Designing a nanobody against a Bacteroidales SGNH hydrolase-type esterase

The site on this target, an SGNH hydrolase-type esterase domain-containing protein from Bacteroidales, poses a problem of mixed chemistry. Its helices and loops set hydrophobic side chains among acidic and basic ones, so a binder has to cover the greasy patches without leaving the neighboring charges stripped of water and unpaired.

Target sequence: MRMKSILKKLLFTGCCLSAIVSHAQPATTDSSSDELKGKRIGVIGDSYVRNHKEPVENTWHYAFARKHGMEYFNYGRNGSSIAYSSPRWGEAMYLRYKEMPDSLDYVIVIGGHNDSFKLDSIGGIGNFKDRLGILCEGLVEKYPTAKIFFFTRWNCRDFKGSNSEKIVDAMIEVCGNYSIPIFDCARKGSIYADNDTFRKIYFQGNKDTAHLNKKGHERFLKVAESFILQY

Starting nanobody: EVQLVESGGGLVQAGGSLRLSCAASGFISRILAEGWYRQAPGKQRVVVASIDDVGIIYYPDSVKGRFTISRDNAKNTVYLQMNSLKPEDTAVYYCAKYTKSDGRVRSHWGQGTQVTVSS

Computed backbone of the complex, before any changes:
């Protein structure tokens, strides 16, 4: 609970000053909102970033940027992978991150969902880690003063022992080698993608286990914001 | 330690062809991926051809069918054959290699070669 009006207090009944004065309206600040205003945020990823069939404006990362007065750049592509390029889905993120603006203060990467379906085509988990390392190295080199964050895929049915688990664990490992913060959405996201009742409320369709609707984005915004603002 | 040198750029008429070469020298460790990028004035650097360590090749739609990446492992050289060139292909072209040694991934870039396509 914060007090927005400081001061100005003890002198009020007089009037003359008019004290007034003292209230300029805009300058009371929540330190987080002042610090982010005018900052540039780039978001690269798959359909979690492009938002599948719904507008980008419904996403939590768009809402985060708007809430904090940031300039927002979206590099989401439906079907995109961190490590697998194809004619259908375009170049992998480890190849295309250079398309983002030269100057960013914040970089968000959301990926790994589609890689879990392409692990054999990538050449196995070792090759996935190598390509993710290229992405991590490249982001640090291109944006040496930016705050960089990764987010994994949501939970899914039969997660233990799956390619999805291997991908999520590899993402956590490799990002850690570069001291890059990563949020484990599969285990800690509070998004219960394998539950039919949950998906009816928070996903874009009953059979959709990947794509949040607007309510789902609003739910995750609080989680993501809490994570990002720690840094 | 790894040095990449591009060559083969220049001025060419629309519809013409160029072949770019990227020669690598120095100690070369395991190559994870390599390719060609271009940067037009005022724009970001974008991929125009890539080949990874399992042999998968990628071209964006803007150059697909016109550009071909190839490599000669004996010469440590990667090529970009550019056919049916358009004024929109005018850019500085860079080659890149990504290597791994001692558990670390490193990126290597050439200094670039200018390609200018006149109408």
């Amino acid at each position: 609970m914060r007090m927005k009006s400081i001061l100005k207090k003890l002198l009020f009944t007089g009037c003359c000053l008019s004290a007034i004065v003292s209230h300029a309206q805009p300058a009371t600040t929540d330190s987080s909102s002042d610090e982010l205003k005018g900052k540039r945020i780039g978001v690269i990823g798959d359909s979690y970033v492009r938002n599948h069939k719904e507008p980008v404006e419904n996403t939590w990362h768009y809402a985060f940027a708007r809430k904090h007065g940031m300039e927002y750049f979206n590099y989401g592509r439906n079907g995109s992978s961190i490590a697998y390029s194809s004619p259908r889905w375009g170049e992998a993120m480890y190849l295309r991150y250079k398309e983002m603006p030269d100057s960013l203060d914040y970089v968000i990467v959301i990926g790994g969902h589609n890689d879990s379906f392409k692990l054999d085509s990538i050449g196995g988990i070792g090759n996935f880690k190598d390509r993710l390392g290229i992405l991590c190295e490249g982001l640090v080199e291109k944006y040496p003063t930016a705050k960089i964050f990764f987010f994994t895929r949501w939970n899914c049915r039969d997660f233990k022992g799956s390619n999805s688990e291997k991908i999520v664990d590899a993402m956590i490992e490799v990002c850690g080698n570069y001291s890059i913060p990563i949020f484990d959405c599969a285990r800690k996201g509070s998004i219960y993608a394998d539950n039919d009742t949950f998906r009816k409320i928070y996903f874009q369709g009953n059979k959709d286990t990947a794509h949040l609707n607007k309510k789902g984005h609003e739910r995750f915004l609080k989680v993501a914001e809490s994570f990002i603002l720690q840094y | 330690e790894v040095q990449l040198v591009e060559s083969g750029g220049g001025l060419v008429q629309a519809g013409g062809s160029l072949r770019l070469s990227c020669a690598a020298s120095g100690f070369i460790s395991r190559i994870l991926a390599e390719g060609w990028y271009r940067q037009a004035p005022g724009k970001q650097r974008v991929v125009v051809a890539s080949i990874d360590d399992v042999g998968i090749i990628y071209y964006p739609d803007s150059v697909k069918g016109r550009f071909t990446i190839s490599r000669d492992n004996a010469k440590n050289t990667v090529y970009l054959q550019m056919n049916s060139l358009k004024p929109e292909d005018t850019a500085v072209y860079y080659c890149a290699k990504y290597t791994k040694s001692d558990g670390r991934v490193r990126s290597h870039w050439g200094q670039g070669t200018q390609v200018t396509v006149s109408s």

All effects on binding described here are estimated from computed structures, and neither has been checked by experiment. Residues are numbered sequentially along each chain, not by an antibody scheme. Every mutation is in the nanobody, and each trial is built on and compared with the best design so far, the template.

At the outset, the nanobody's R30 and K100 form salt bridges with target D130, and its D52 pairs with target R131. CDR3 covers target I134, CDR2 meets the target loop from S85 to E91, and framework residues Y37 and W109 lie against target K98.

1. Y58W is predicted to impair binding severely. The CDR2 tyrosine rests against target S85, S86, G90 and E91 and hydrogen bonds to both the backbone and the side chain of E91. With tryptophan, the nanobody cannot be placed reliably on the target. The larger ring may simply not fit against this loop, and the starting design remains the template.

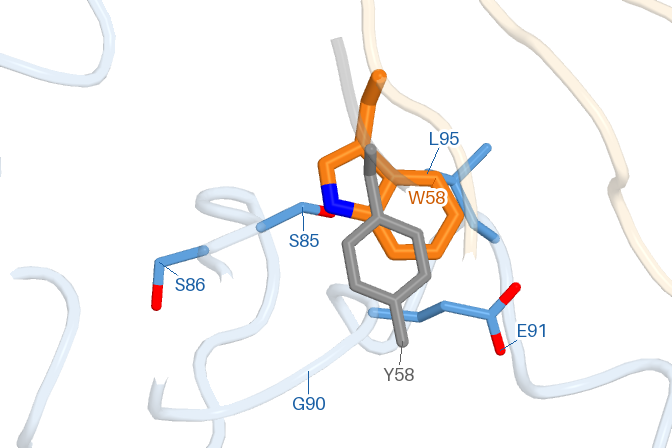
Y58W beside target S85, S86, G90 and E91, with the old side chain gray, the new one orange and target residues blue. Throughout, dashed lines are the polar contacts of just the one model drawn; the text follows the consensus of the predictions, so the two can differ.

2. With V54L and S107D together, predicted binding is greatly reduced. In the template, V54 only grazes target I122, N127 and R131, while S107 hydrogen bonds to target E141. The variant has no dependable pose to inspect. An aspartate facing that glutamate would plausibly be repelled, but the larger leucine could also be responsible, and both are dropped.

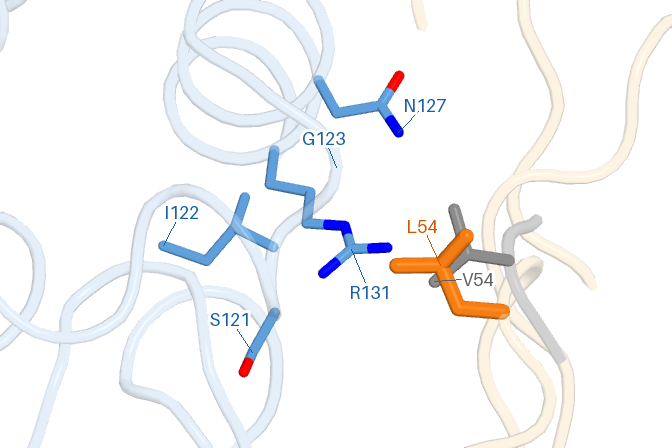
V54L with target S121, I122, G123, N127 and R131.

3. The pair A33V and D53N is predicted to improve binding. A33 in CDR1 has no consistent partner, whereas valine reaches target L95. In CDR2, D53 only brushes target N127, while asparagine hydrogen bonds to both N127 and R131. Elsewhere, Y58 loses its hydrogen bonding to target E91. The added hydrophobic contact and an amide that can both donate and accept are each reasonable explanations, and this trial cannot separate them. Both mutations enter the template.

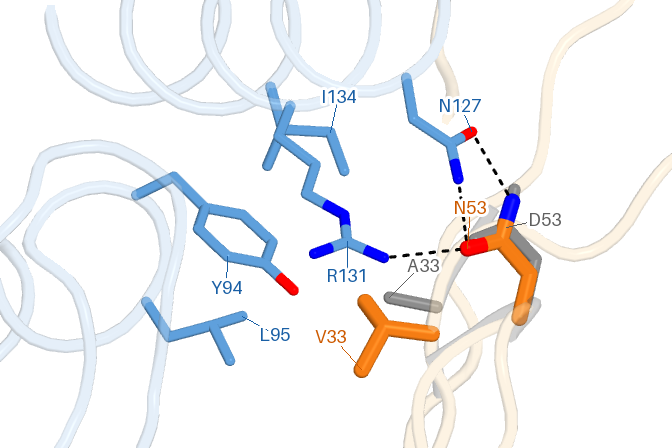
A33V and D53N among target Y94, L95, N127, R131 and I134.

4. For Y58F with V105I, the predicted effect is positive. Phenylalanine keeps the ring against target S85, S86, G90 and E91, and the hydroxyl it lacks is no longer hydrogen bonding to the target anyway. In CDR3, isoleucine covers target G133 and I134 as valine does, with a little more nonpolar surface. Framework Q44 also gains a hydrogen bond to target K142. Since both mutated positions keep their partners, the contacts do not show which mutation matters. Both are carried forward.

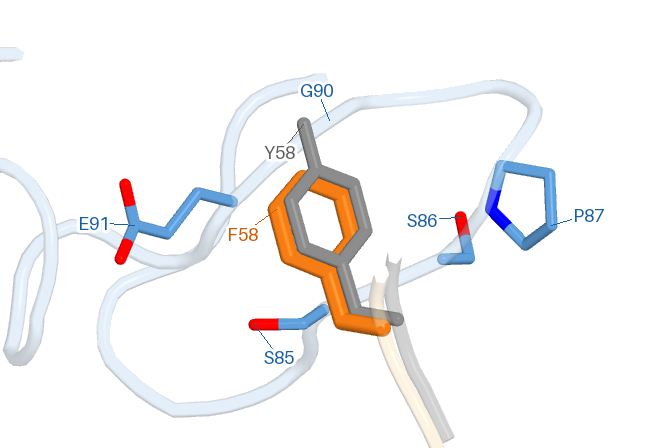
Y58F at the target loop containing S85, S86, P87, G90 and E91.

5. Combining L32W and S107H sharply reduces predicted binding. L32 in CDR1 sits against target D130 and I134, and S107 by now makes only glancing contact with target E141. No convincing complex emerges for the variant. Tryptophan could crowd the target helix where the salt bridges to D130 form, though a contribution from the histidine cannot be excluded. The template stays as it is.

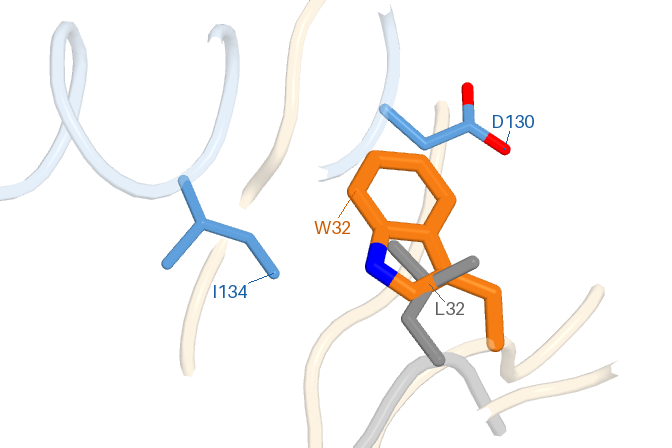
L32W next to target D130 and I134.

6. I56W together with F58Y has a strongly negative predicted effect. The template's I56 lies against target Y84, with F58 on the adjoining stretch of loop, but the variant's placement is too uncertain to assign contacts. Tyrosine at 58 is compatible with a defined complex in earlier designs, so suspicion falls more on the bulky indole at 56, although that mutation is not tested alone. Neither is kept.

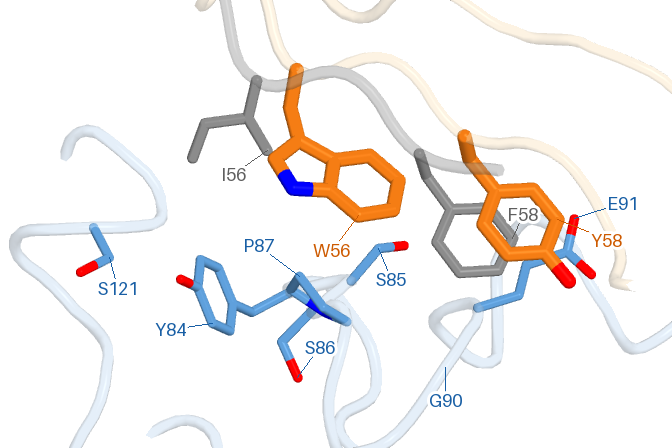
I56W and F58Y with target Y84, S85, S86, G90 and E91.

7. L32F and I56P together are predicted to impair binding greatly. Phenylalanine still contacts target D130 and I134, but proline gives up the contact with target Y84. The wider interface shifts too: R30 loses its salt bridge to target D130, D52 no longer nestles against target R131, and framework R45 comes near the like charge of target K98. V33 trades target L95 for I134, while V47 picks up L95. Either a ring wedged in at 32 or a proline constraining the CDR2 backbone might cause this rearrangement, and both are discarded.

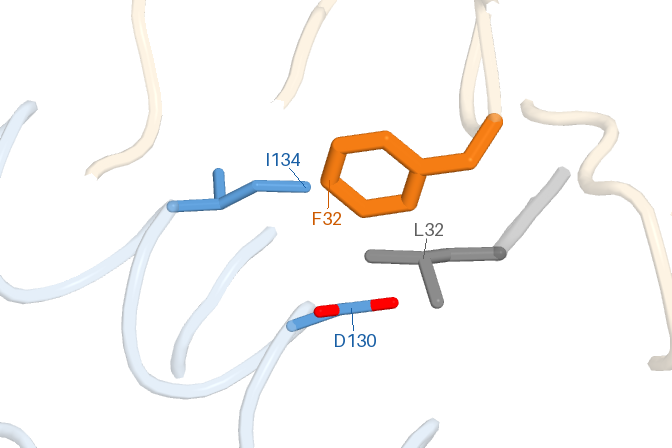
L32F alongside target D130 and I134.

8. Predicted binding is reduced by D52E. Aspartate both lies against target R131 and forms a salt bridge with it. Glutamate keeps the bridge and adds a hydrogen bond to target Y94, but loses the close packing. Although V46 gains contact with target E99, N53 loses its hydrogen bond to target N127, and V33 and K100 lose their packing against target L95 and D130, respectively. With the charge unchanged, the likely cause is the extra methylene nudging neighboring contacts out of register. Aspartate stays.

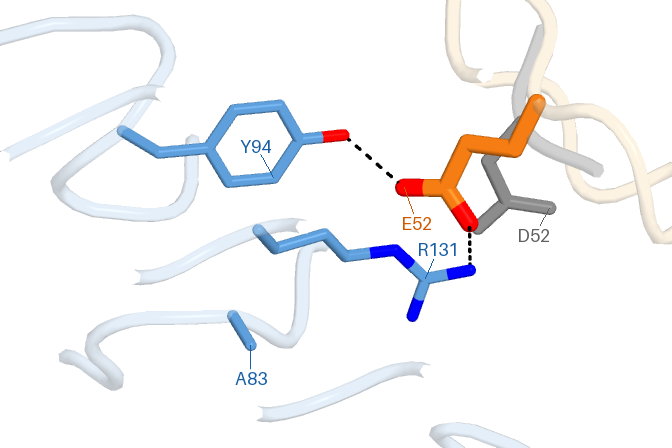
D52E with target A83, Y94 and R131.

9. L32Y on its own produces a large drop in predicted binding. Leucine fits against target D130 and I134, whereas the tyrosine variant has no trustworthy bound arrangement. Here the effect belongs to position 32 alone. Every design with an aromatic residue there fares much worse, which suggests that the space suits a branched aliphatic side chain better than a ring. The template keeps leucine.

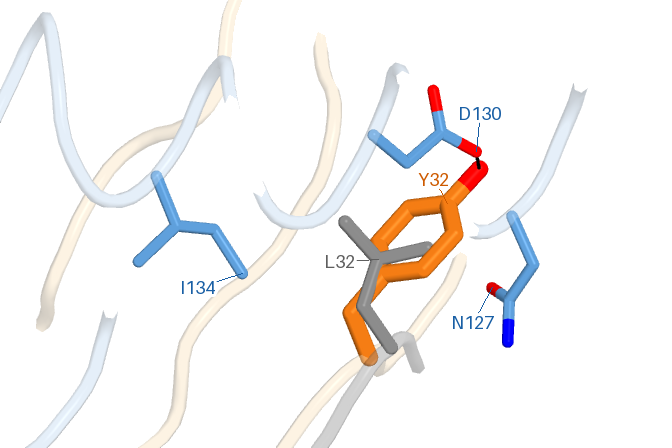
L32Y near target N127, D130 and I134.

10. I56R is predicted to improve binding. Arginine preserves isoleucine's contact with target Y84 and adds a hydrogen bond to it, while V33 loses contact with target L95. A flexible chain with a polar tip probably suits a tyrosine, which offers both a nonpolar face and hydrogen-bonding groups. Evidently a long residue can fit here, so any difficulty with tryptophan in trial 6 is more likely one of shape. R56 joins the template.

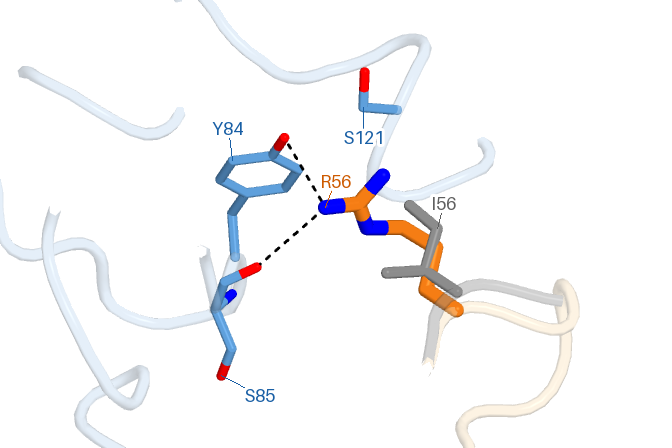
I56R beside target Y84, S85 and S121.

11. K100N leaves predicted binding essentially unchanged. The CDR3 lysine lies along target D130 and forms a salt bridge with it; asparagine offers a hydrogen bond instead, and framework Y37 loses its contact with target K98. A neutral polar partner appears to be adequate, perhaps because R30 still supplies a positive charge to that aspartate. With no clear gain, lysine is retained.

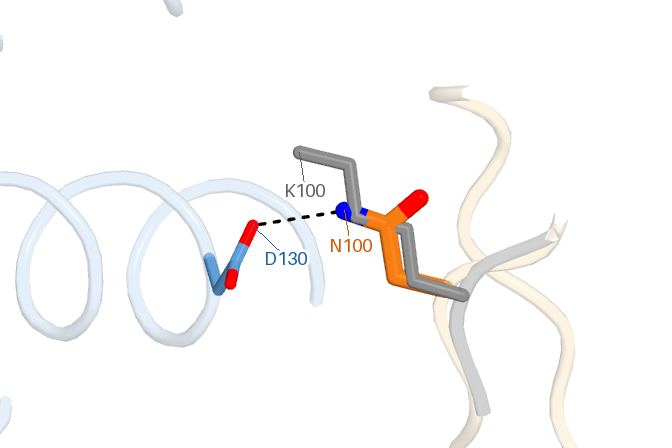
K100N and target D130.

12. The predicted effect of T99S is positive. Neither threonine nor serine makes a persistent contact with the target, but I105 now extends its reach to target E137. Removing a methyl group might let CDR3 settle differently, although the contacts do not establish a cause. Serine is carried forward.

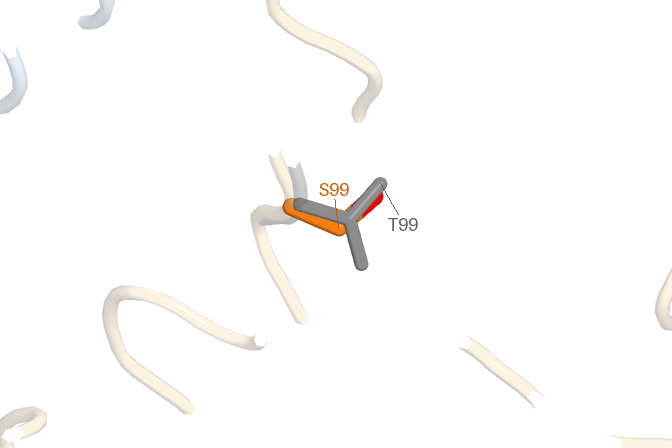
T99S, with no target residue near enough to be drawn.

13. With D102S, predicted binding is about the same. This CDR3 position has no steady partner on the target with either side chain, so its charge probably matters little. The contact between I105 and target E137 disappears at no evident cost, which argues against relying on it to explain trial 12. The template keeps D102.

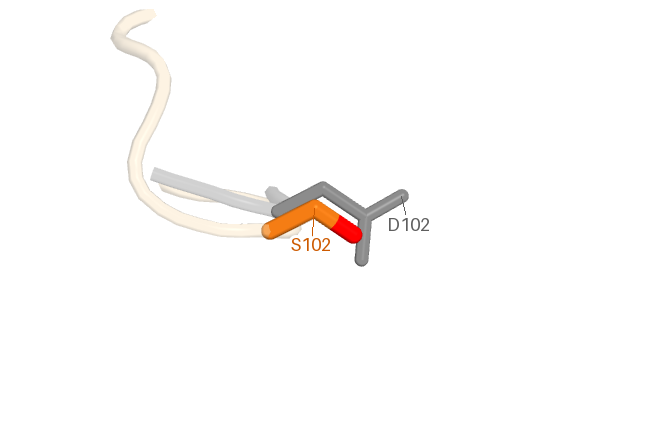
D102S, with no target residue close enough to appear.

14. V54S is predicted to impair binding. Valine skims target S121, I122, G123, N127 and R131, while serine makes a hydrogen bond to the backbone of target I122. That bond may not repay the cost of taking a hydroxyl out of water and giving up valine's loose nonpolar cover. Valine is kept.

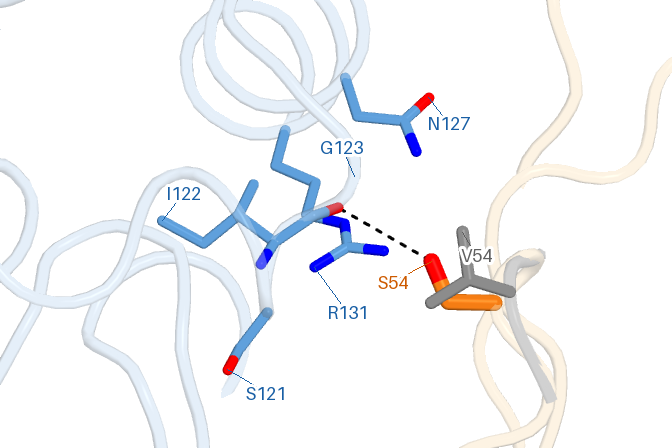
V54S among target S121, I122, G123, N127 and R131.

15. For D52W, the predicted effect is strongly negative. The mutation removes the carboxylate that pairs with target R131 and introduces a large neutral ring, and no reliable pose results. Since even glutamate is unfavorable here, size probably matters as well as the lost charge. The template is unchanged.

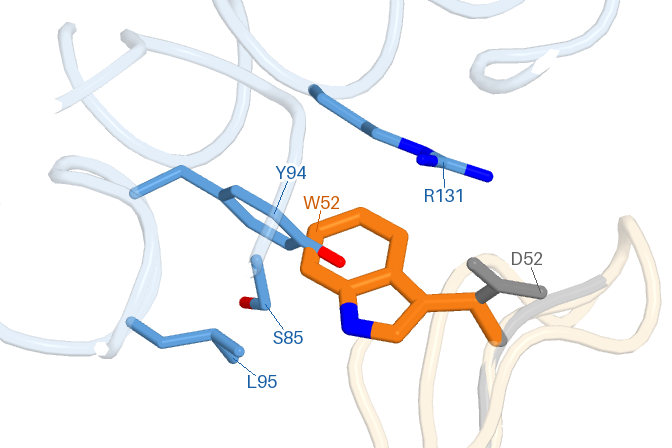
D52W overlaid on the template's pose, with target S85, Y94, L95 and R131.

The best design overall is the one from trial 12. It carries A33V, D53N, I56R, Y58F, T99S and V105I, its interface is modeled with confidence, and its predicted binding is much improved over the start.

Final nanobody: EVQLVESGGGLVQAGGSLRLSCAASGFISRILVEGWYRQAPGKQRVVVASIDNVGRIFYPDSVKGRFTISRDNAKNTVYLQMNSLKPEDTAVYYCAKYSKSDGRIRSHWGQGTQVTVSS

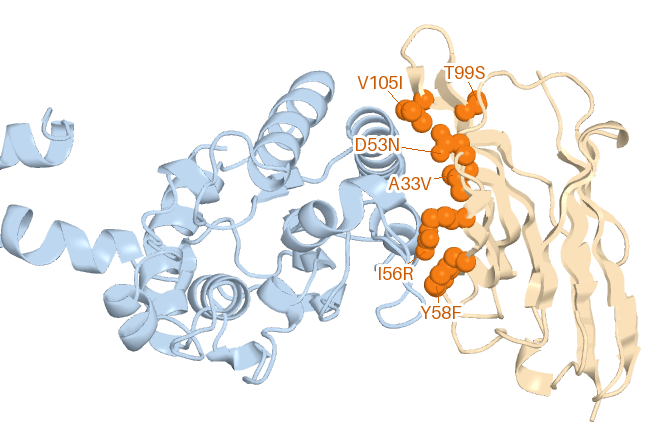
The whole final complex, with the target pale blue, the nanobody pale orange and the side chains that differ from the start as orange spheres.

On this target, the predictions favor closely sized polar partners along the helix bearing N127, D130 and R131. The nanobody's R30 and K100 pair with target D130, although asparagine serves about as well at 100. A short acid at 52 meets target R131, and an amide at 53 hydrogen bonds to target N127 and R131. Beside them, the nanobody's L32, Y98 and I105 cover target I134, and V33 ends up against target Y94.

At the target loop, the favored design has a plain phenyl ring at 58 and arginine at 56, which stays against target Y84 even though its hydrogen bond is not evident in the final model. Valine is preferred to serine at 54, and serine to threonine at the noncontacting position 99. The framework carries part of the interface too, with Y37 and W109 on target K98, V47 on target E91, and Q44 at target E99, M100 and K142.

The predictions argue against aromatic rings at 32, tryptophan at 58, and a longer or bulkier residue at 52. Tryptophan or proline at 56, leucine at 54, and aspartate or histidine at 107 are also suspect, though each appears only alongside another mutation. Overall, the models favor keeping the existing packing and refining the chemistry around it over adding large rings.